Student: The target is an HTH araC/xylS-type domain-containing protein, possibly shown as just one of its domains. The binder is a minibinder of 93 residues. Here are the two chains.
Target sequence: MSAFIQSILSEYSSIYANSSAVFVANGRAEPPGMAYRLPLPRLELTVKGVMTMLVPKGTDKIMRFEQPVGTITYIPANGWNLPDWSTPVISLSLVLSRQDIGFSMINWDGHQFKEVEKFALQHASVNIRDHILQLTEELAWSQDTTSETFSHLVLALANNIYDQLSQTTSNHINVSLIDDIKCYIDNNFDQSVSRDSVAAFFNISPSYLSRLFTRSSEVKFNEYLTQTRIAKSRLLLINTTLKIREISAKSGFIDNNYFCKVFKLINECTPMEYRKINRNHSLTNKS
Starting binder: MRPLTDLDRELTRAQADLVEETQRRGGPLVGVPRPLLERFLQAFARVVAAQPDATDRMKASLATFALDHDVLPRELEAILALADRYIEAVRRE

Predicted starting complex, target first:
């Protein structure tokens, strides 16, 4: 489903930057066989190729309509359309309810489906979208659909949906990346790790790394690295007989004097004092 | 040979009956009584058989209809396979 969302965002952003055409299927003609009718409004989008379909217009007219990339057809509740599938097309259908948006994407190669994907976006707070949709429905059925007002309402609806999808995807990506960065630090703290080297490993800028880490963590990058190194040094102090200078180096510190300063700042005792106190507790626990 | 307009009218009626049943039950298309689904697929197959060049296009329409009536993509493969069997049966007649 993540690939589907990314595909929508990529194609949507490319298509609608240049779109100015909005169509409506608001006629009263009876639908032919296999016509597509739902009690909910829909948006029909052509992602690739051209969608040829029958749509009702006027009192009893059925029109054959070719919908190119970069255009939207609004189908009001209980309206209908009939794609004829005469040419290859990738189409995206949105079914709009008050609480949910249903997405269906079909890749038709002219002979068979290549891909069929379907998902729903549930949203608890959609007051703005609901108001836009109600106004759009009223204008669609009023037969005053040549106005720029109707066209702008349909585009506002589409942009509102696009923004919700973009924000959801962006938040997911950022959370996953920060977890990967923390994991990398936890596994590599004892080496020459810096903001620049971690940013290079993850193929991002050092400035972006700093902003991402600060936004998603309670501490800055350098603080997290230092805390990780000090935590490891505490385990070495308890579990080994290594000299303090050796523990400093194995914990990733270049300067032993700096290690001792930071250790005392964080733990409120020197490394040697920490070892003495916690080895005595360890011997007590083993007895 | 029956006229295509008669076959299309029968398909339209069978489809409307199917949609009415899904609305009455409040469930997905695959949950309707089997005889109703089979009547629809038989009417669909007759229209497809009368238009051999349109077979793939008609199956695309069937797929989109099923998806919009809460058929899952995995269930869709079963419906299309069943439709294929009815089309083959009509063509042998």
């Amino acid at each position: 489903m993540s690939a589907f969302i990314q595909s929508i965002l990529s194609e949507y952003s490319s298509i609608y930057a240049n779109s100015s055409a909005v169509f409506v299927a608001n006629g009263r003609a009876e639908p032919p066989g296999m016509a597509y009718r739902l009690p909910l409004p829909r948006l029909e989008l052509t992602v690739k190729g051209v969608m040829t379909m029958l749509v009702p217009k006027g009192t009893d007219k059925i029109m054959r309509f070719e919908q190119p990339v970069g255009t939207i057809t609004y189908i009001p509740a209980n309206g209908w359309n009939l794609p004829d599938w005469s040419t290859p097309v990738i189409s995206l259908s949105l079914v709009l309810s008050r609480q949910d948006i249903g997405f269906s994407m079909i890749n038709w190669d002219g002979h068979q489906f290549k891909e069929v994907e379907k998902f729903a976006l549930q949203h608890a707070s959609v007051n703005i979208r609901d108001h836009i949709l109600q106004l759009t429905e009223e204008l669609a059925w009023s037969q005053d659909t040549t106005s720029e007002t109707f066209s702008h309402l349909v585009l506002a609806l589409a942009n509102n949906i696009y923004d919700q999808l973009s924000q959801t995807t962006s938040n997911h990506i950022n959370v996953s990346l920060i977890d990967d960065i923390k994991c990398y630090i936890d596994n590599n703290f004892d080496q020459s790790v810096s903001r620049d080297s971690v940013a290079a490993f993850f193929n991002i800028s050092p400035s972006y790394l700093s902003r991402l880490f600060t936004r998603s963590s309670e501490v800055k990058f350098n603080e997290y690295l230092t805390q990780t190194r000090i935590a490891k040094s505490r385990l070495l102090l308890i579990n080994t007989t290594l000299k303090i200078r050796e523990i400093s180096a194995k914990s990733g510190f270049i300067d032993n004097n700096y290690f001792c300063k930071v250790f005392k700042l964080i733990n409120e005792c020197t490394p040697m004092e920490y070892r003495k106190i916690n080895r005595n507790h360890s011997l007590t626990n083993k007895s | 040979m029956r006229p295509l307009t008669d076959l299309d009218r029968e398909l339209t009626r069978a489809q409307a009956d199917l949609v009415e049943e899904t609305q009455r039950r409040g469930g997905p298309l695959v949950g309707v009584p089997r005889p109703l689904l089979e009547r629809f697929l038989q009417a669909f197959a007759r229209v497809v058989a009368a238009q051999p060049d349109a077979t793939d296009r008609m199956k695309a329409s069937l797929a989109t209809f099923a998806l919009d009536h809460d058929v899952l993509p995995r269930e869709l493969e079963a419906i299309l396979a069943l439709a294929d069997r009815y089309i083959e049966a009509v063509r042998r007649e």
How does the starting design sit on the target?

Tutor: It uses three helices, and the target's Met34, on a loop, is at the centre. Leu11 and Gln15 from helix 1, Phe40 and Phe44 from helix 2, and Ser61 and Phe65 from helix 3 all pack against it. Helix 3 also runs past the target's Asp84 and Trp85 and over strand residues such as Ile106, Val116 and Lys118. All of this, the shapes and the effects of edits alike, is computed: structures are predicted and then judged at the interface, and nothing has been measured.

Student: Leu11 packs on the target's Met34. I wonder if you could help me understand the effect of Leu11Lys on how well the binder recognises the target.

Tutor: Recognition suffers badly, by prediction, so the starting design remains the incumbent. The model can't place the variant with any certainty, so there are no new contacts to read. A likely reason is that lysine puts a charge where an oily side chain met Met34.

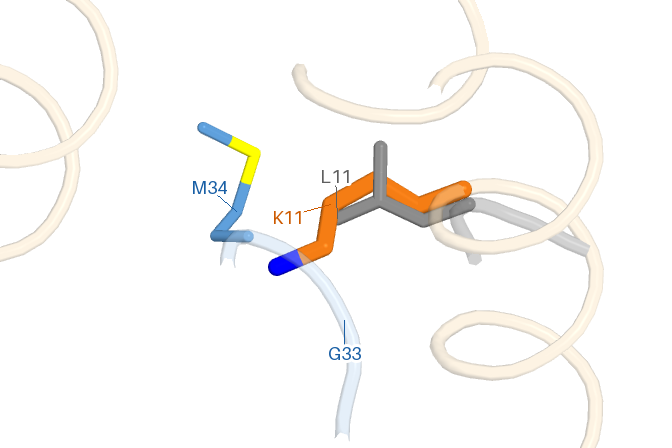
Leu11Lys beside the target's Gly33 and Met34, with the old side chain gray, the new one orange and the target's residues blue. In every panel, a dashed line is a polar contact in that particular model; the description keeps to bonds found in a majority of the models.

Student: Gln15, one turn along helix 1, packs on Met34, and its side chain hydrogen-bonds to the backbone of Met34 and Ala35. I'd be very thankful if you could tell me whether the Gln15Leu variant loses or gains affinity relative to the incumbent.

Tutor: It is predicted to lose a great deal of affinity, and the edit is dropped. Again no dependable placement comes out. Leucine can still offer an oily surface, but its side chain cannot hydrogen-bond, which probably leaves the loop's backbone unsatisfied.

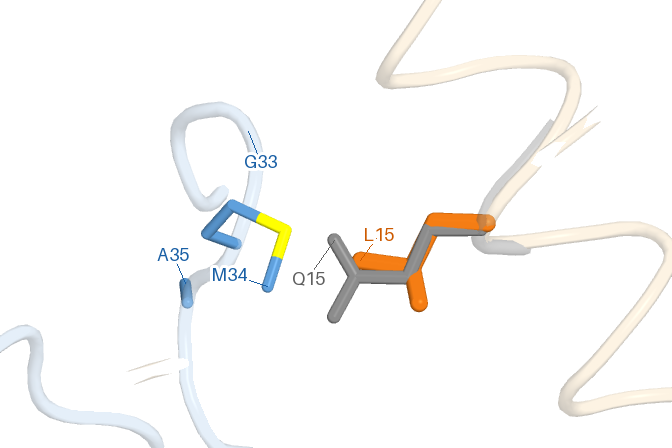
Gln15Leu beside the target's Gly33, Met34 and Ala35.

Student: Met58 on helix 3 only grazes Met34. Any binding penalty from Met58Thr?

Tutor: Yes, a plain one is predicted, though not as steep as the two before it. The incumbent stays. The variant's pose is too uncertain to give contacts, and the old contact was so slight that it explains little. Perhaps the smaller, more polar threonine fills the space near Met34 less well.

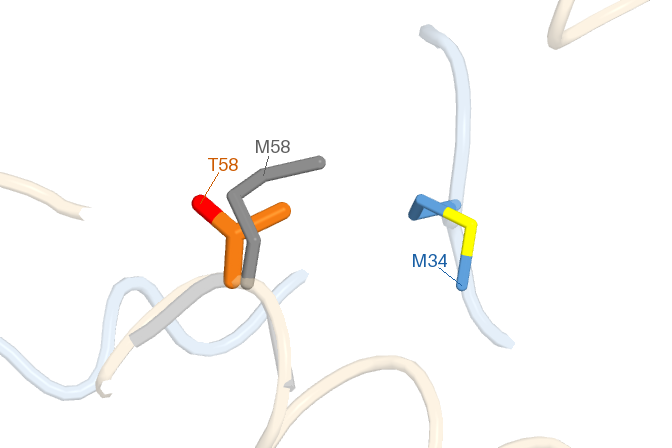
Met58Thr beside the target's Met34.

Student: Back to Gln15, with its hydrogen bonds to the backbone of Met34 and Ala35. Is Gln15Ile harmful or helpful to the complex with the target?

Tutor: Harmful, and strongly so in the predictions, so glutamine stays. The model doesn't settle on a trustworthy pose here either. Isoleucine shares leucine's limitation: it is oily, with no side-chain group for hydrogen bonding.

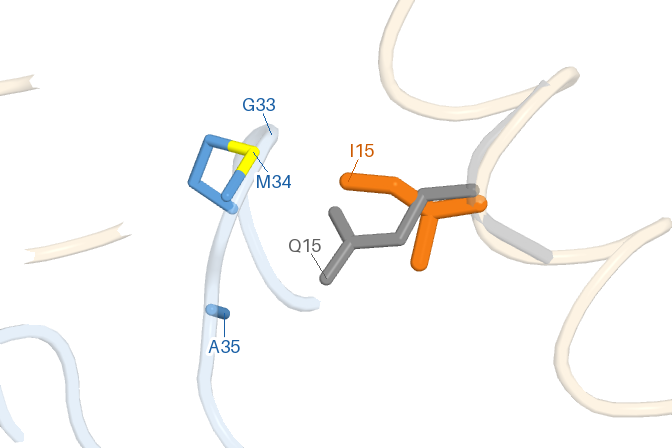
Gln15Ile beside the target's Gly33, Met34 and Ala35.

Student: Then a side chain that can hydrogen-bond, in place of the same Gln15 contacts. Is binding lost with Gln15His?

Tutor: Yes, predicted binding declines sharply, and the incumbent is unchanged. No reliable pose shows where the histidine would go. Since histidine is polar too, polarity alone doesn't seem to be enough. The size and shape of glutamine probably matter as well.

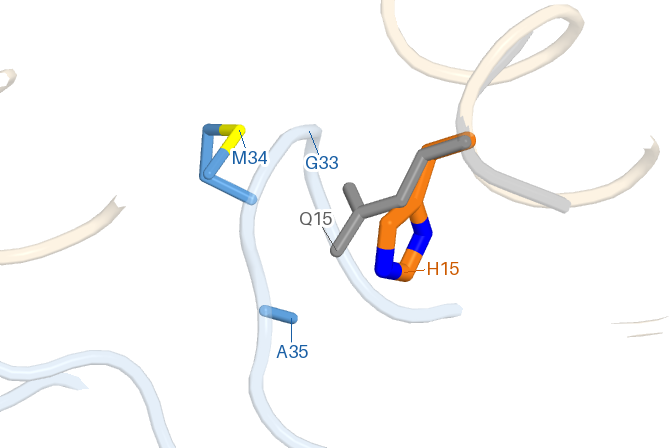
Gln15His beside the target's Gly33, Met34 and Ala35.

Student: Now three edits at once on helix 3: Arg57Tyr, Phe65Tyr and Leu67Val. Arg57 hydrogen-bonds to the backbone of Asp84 and packs on Asp84, Trp85 and Ser86. Phe65 packs on Met34. Leu67 packs on Val116, and its own backbone hydrogen-bonds to Lys118. I wonder if you could help me understand their joint effect on how well the binder recognises the target.

Tutor: Recognition is expected to suffer heavily, and none of the three is kept. The predicted complex is too unsure to yield contacts. Because the edits came together, the blame can't be assigned. Losing arginine's positive charge near the acidic Asp84 is one candidate.

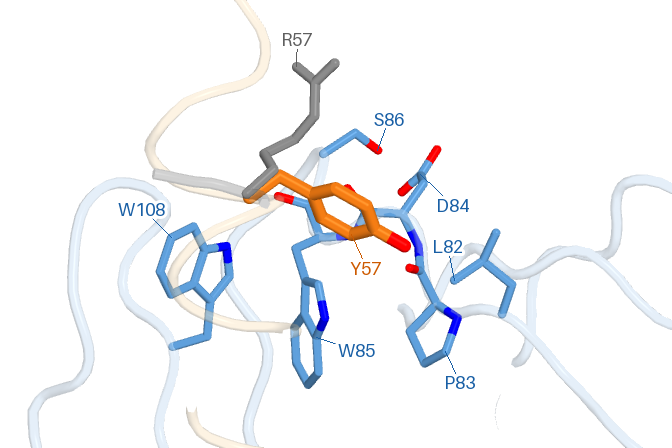
Arg57Tyr, one of the three edits, beside the target's Leu82, Pro83, Asp84, Trp85, Ser86 and Trp108.

Student: Another trio: Asp8His, Leu11Ala and Thr64Tyr. Asp8 on helix 1 has only a faint contact with Pro32 and Gly33, Leu11 packs on Met34, and Thr64 on helix 3 packs on Trp85 and Ile106. I'd be very thankful if you could tell me whether this variant loses or gains affinity relative to the incumbent.

Tutor: It gains affinity by a wide margin, as predicted, and becomes the incumbent with all three edits. The pose shifts. His8 now packs on Pro32, and its side chain hydrogen-bonds to the backbone of Gly33. Tyr64 reaches Tyr36, Trp85, Ile106 and Phe113. Ala11 keeps only a faint touch on Gly33, and Ala60 loses Phe113. The broad aromatic ring of Tyr64 among other aromatic residues may help, but the trio doesn't show which edit matters.

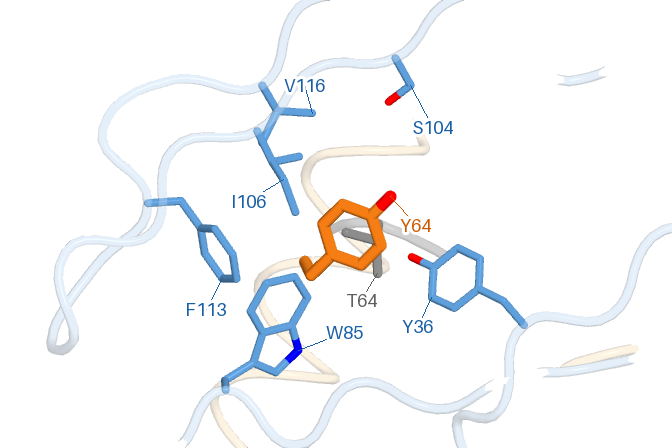
Thr64Tyr, one of the three edits, beside the target's Tyr36, Trp85, Ser104, Ile106, Phe113 and Val116.

Student: Phe40 on helix 2 packs on Met34. Any binding penalty from Phe40Glu?

Tutor: Yes, a large one is predicted, and phenylalanine stays. The model gives no firm pose for the variant. As with lysine at position 11, a charged side chain probably sits poorly against the oily Met34, this time with a negative charge.

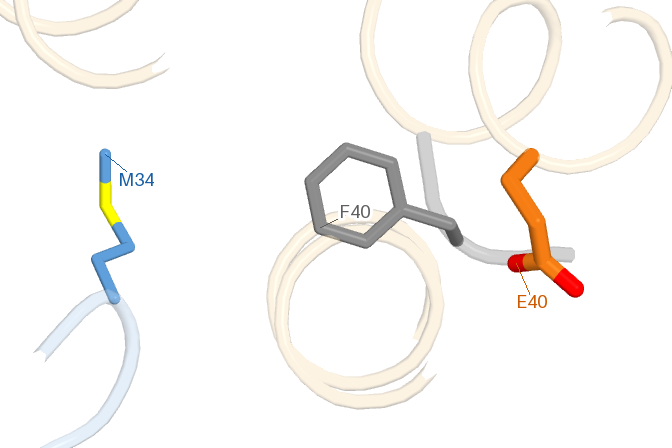
Phe40Glu beside the target's Met34.

Student: Leu62 on helix 3 also packs on Met34. Is Leu62Trp harmful or helpful to the complex with the target?

Tutor: Harmful, by a large predicted margin, so the incumbent holds. The variant's position is left unresolved. Tryptophan is oily enough, so size is the likelier problem: it is much bulkier than leucine and may not fit.

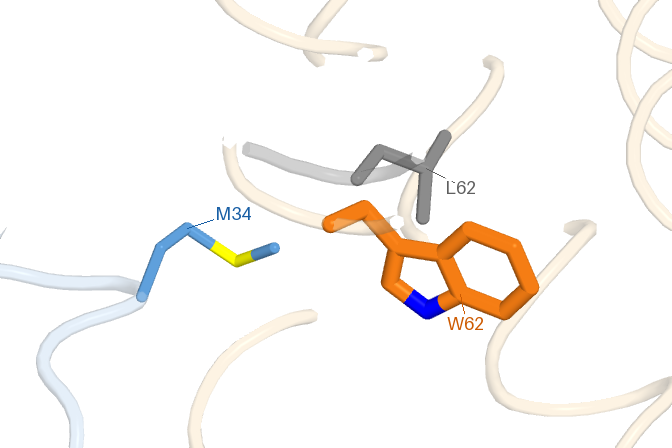
Leu62Trp beside the target's Met34.

Student: In the incumbent, Arg57 packs on Asp84. Is binding lost with Arg57Ile?

Tutor: Yes, binding declines steeply in the predictions, and arginine is retained. This time the pose is readable, and it has shifted. Ile57 just brushes Asp84 and Trp85. His8 loses both Pro32 and the backbone of Gly33, and Arg9 loses its salt bridge with Glu30. There are gains too: Thr12 hydrogen-bonds to the backbone of Met34, Gln23 packs on Pro39, and Ala60 packs on Phe113. They don't appear to compensate. Isoleucine has no positive charge to offer the acidic Asp84, which may be part of the cost.

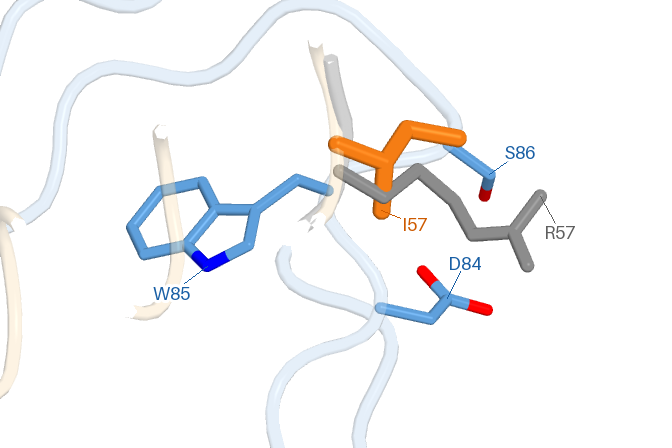
Arg57Ile beside the target's Asp84, Trp85 and Ser86.

Student: The incumbent carries Ala11, which hardly meets Gly33. I wonder if you could help me understand the effect of Ala11Leu on how well the binder recognises the target.

Tutor: Recognition improves greatly, according to the model, and this variant is the new incumbent. Leu11 packs on Gly33 and Met34. The price is Thr12's hydrogen bond to the backbone of Pro32 and Tyr64's contact with Tyr36. Leucine's larger oily side chain probably covers Met34 better. As this edit stands alone, it also suggests that the earlier trio succeeded despite its alanine, and that His8, Tyr64 or both brought the gain.

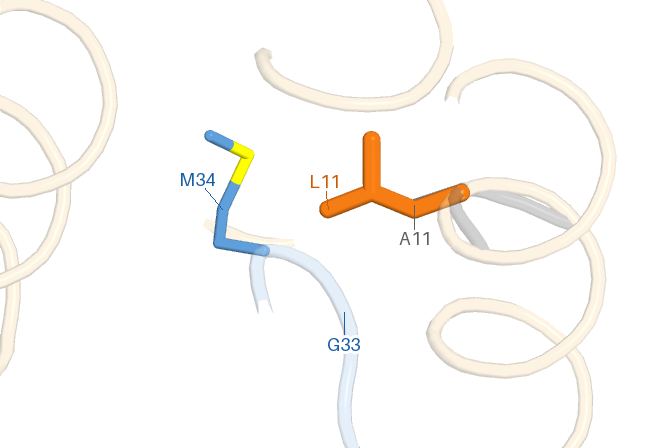
Ala11Leu beside the target's Gly33 and Met34.

Student: Asp68, near the end of helix 3, packs on and hydrogen-bonds to Tyr36. It also forms a salt bridge with Lys118, and its backbone hydrogen-bonds to that same residue. I'd be very thankful if you could tell me whether the Asp68Glu variant loses or gains affinity relative to the incumbent.

Tutor: It is predicted to gain affinity, plainly though not dramatically, and it takes over as the incumbent. Glu68 packs on Tyr36 and Ile106 and hydrogen-bonds to Ser104. The backbone bond to Lys118 remains, but the salt bridge goes. Elsewhere, Thr12 regains the backbone of Pro32, Tyr64 regains Tyr36, and Gln23 packs on Pro39, while His8 loses Pro32. Glutamate is longer than aspartate with the same charge, and that extra reach may be what brings in Ser104 and Ile106.

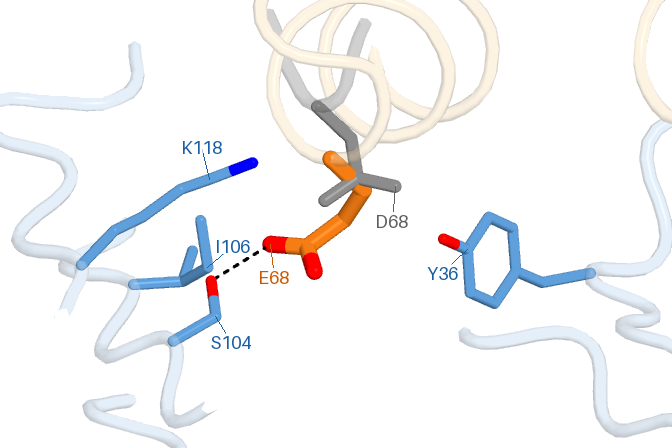
Asp68Glu beside the target's Tyr36, Ser104, Ile106 and Lys118.

Student: Leu11 now packs on Gly33 and Met34. Any binding penalty from Leu11Val?

Tutor: None predicted, and no bonus either, so the incumbent keeps its leucine. Val11 packs on Gly33 but not Met34. His8 gains Gly33, while Thr12 loses its hydrogen bonds to the backbone of Pro31 and Pro32, and Gln15 loses its bond to that of Met34. Those losses would suggest a penalty, so the contacts don't explain the level result. Valine is at least still oily.

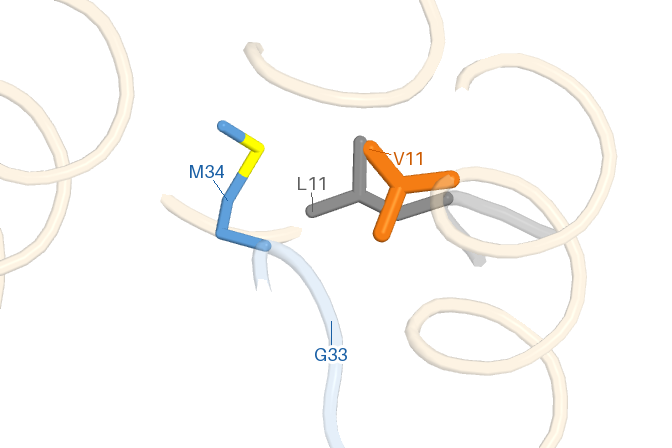
Leu11Val beside the target's Gly33 and Met34.

Student: Leu67 packs on Phe113 and Val116, with its backbone hydrogen-bonded to Lys118. Is Leu67Ile harmful or helpful to the complex with the target?

Tutor: Neither; it is roughly neutral by prediction, and the incumbent is not replaced. Ile67 keeps every one of those contacts. The two side chains are equally oily and the same size, which probably explains the tie.

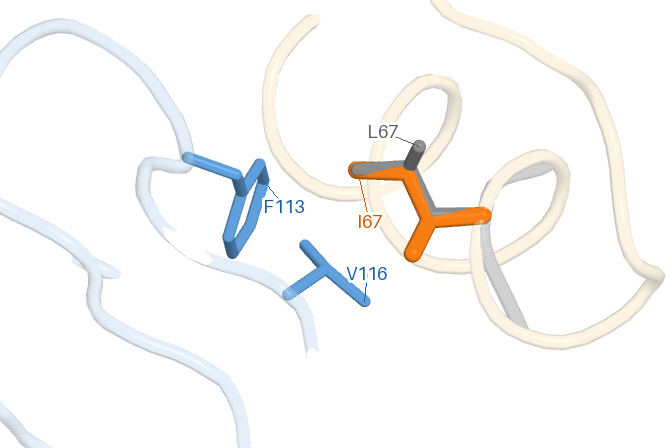
Leu67Ile beside the target's Phe113 and Val116.

Student: Which design ends up best overall, and how does it differ from the start?

Tutor: The Asp68Glu variant, predicted to be far better than the starting design. Leucine is back at position 11, so the net changes are Asp8His, Thr64Tyr and Asp68Glu.
Final binder: MRPLTDLHRELTRAQADLVEETQRRGGPLVGVPRPLLERFLQAFARVVAAQPDATDRMKASLAYFALEHDVLPRELEAILALADRYIEAVRRE

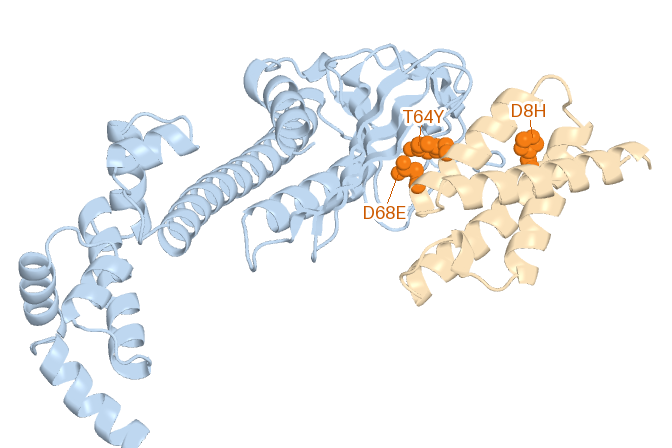
The whole final complex, with the target pale blue, the binder pale orange, and the side chains that differ from the start shown as orange spheres.

Student: So what does this target want from a binder?

Tutor: Above all, the predictions favor an oily cover for the target's Met34. At position 11, leucine or valine serves, alanine is weaker than leucine, and lysine fails. Keep Phe40 rather than a charge, Leu62 rather than a bulky tryptophan, and Met58 rather than threonine.

Position 15 should stay glutamine, which both packs on Met34 and hydrogen-bonds to the loop's backbone; leucine, isoleucine and histidine all fall far short. Position 57 favors arginine near the acidic Asp84. Isoleucine fails there alone, while tyrosine failed only in company, so its own effect is unknown.

Along helix 3, a large aromatic at position 64 suits the cluster of Tyr36, Trp85, Ile106 and Phe113, and histidine at position 8 can meet Pro32 and Gly33. Those two arrived together, so their shares of the gain remain open. Position 68 favors glutamate over the shorter aspartate. Position 67 accepts leucine or isoleucine, with valine untested on its own.

What to avoid, then, is charge against Met34, excess bulk at position 62, and the loss of glutamine 15 or arginine 57. Whether the final design truly binds is still unknown.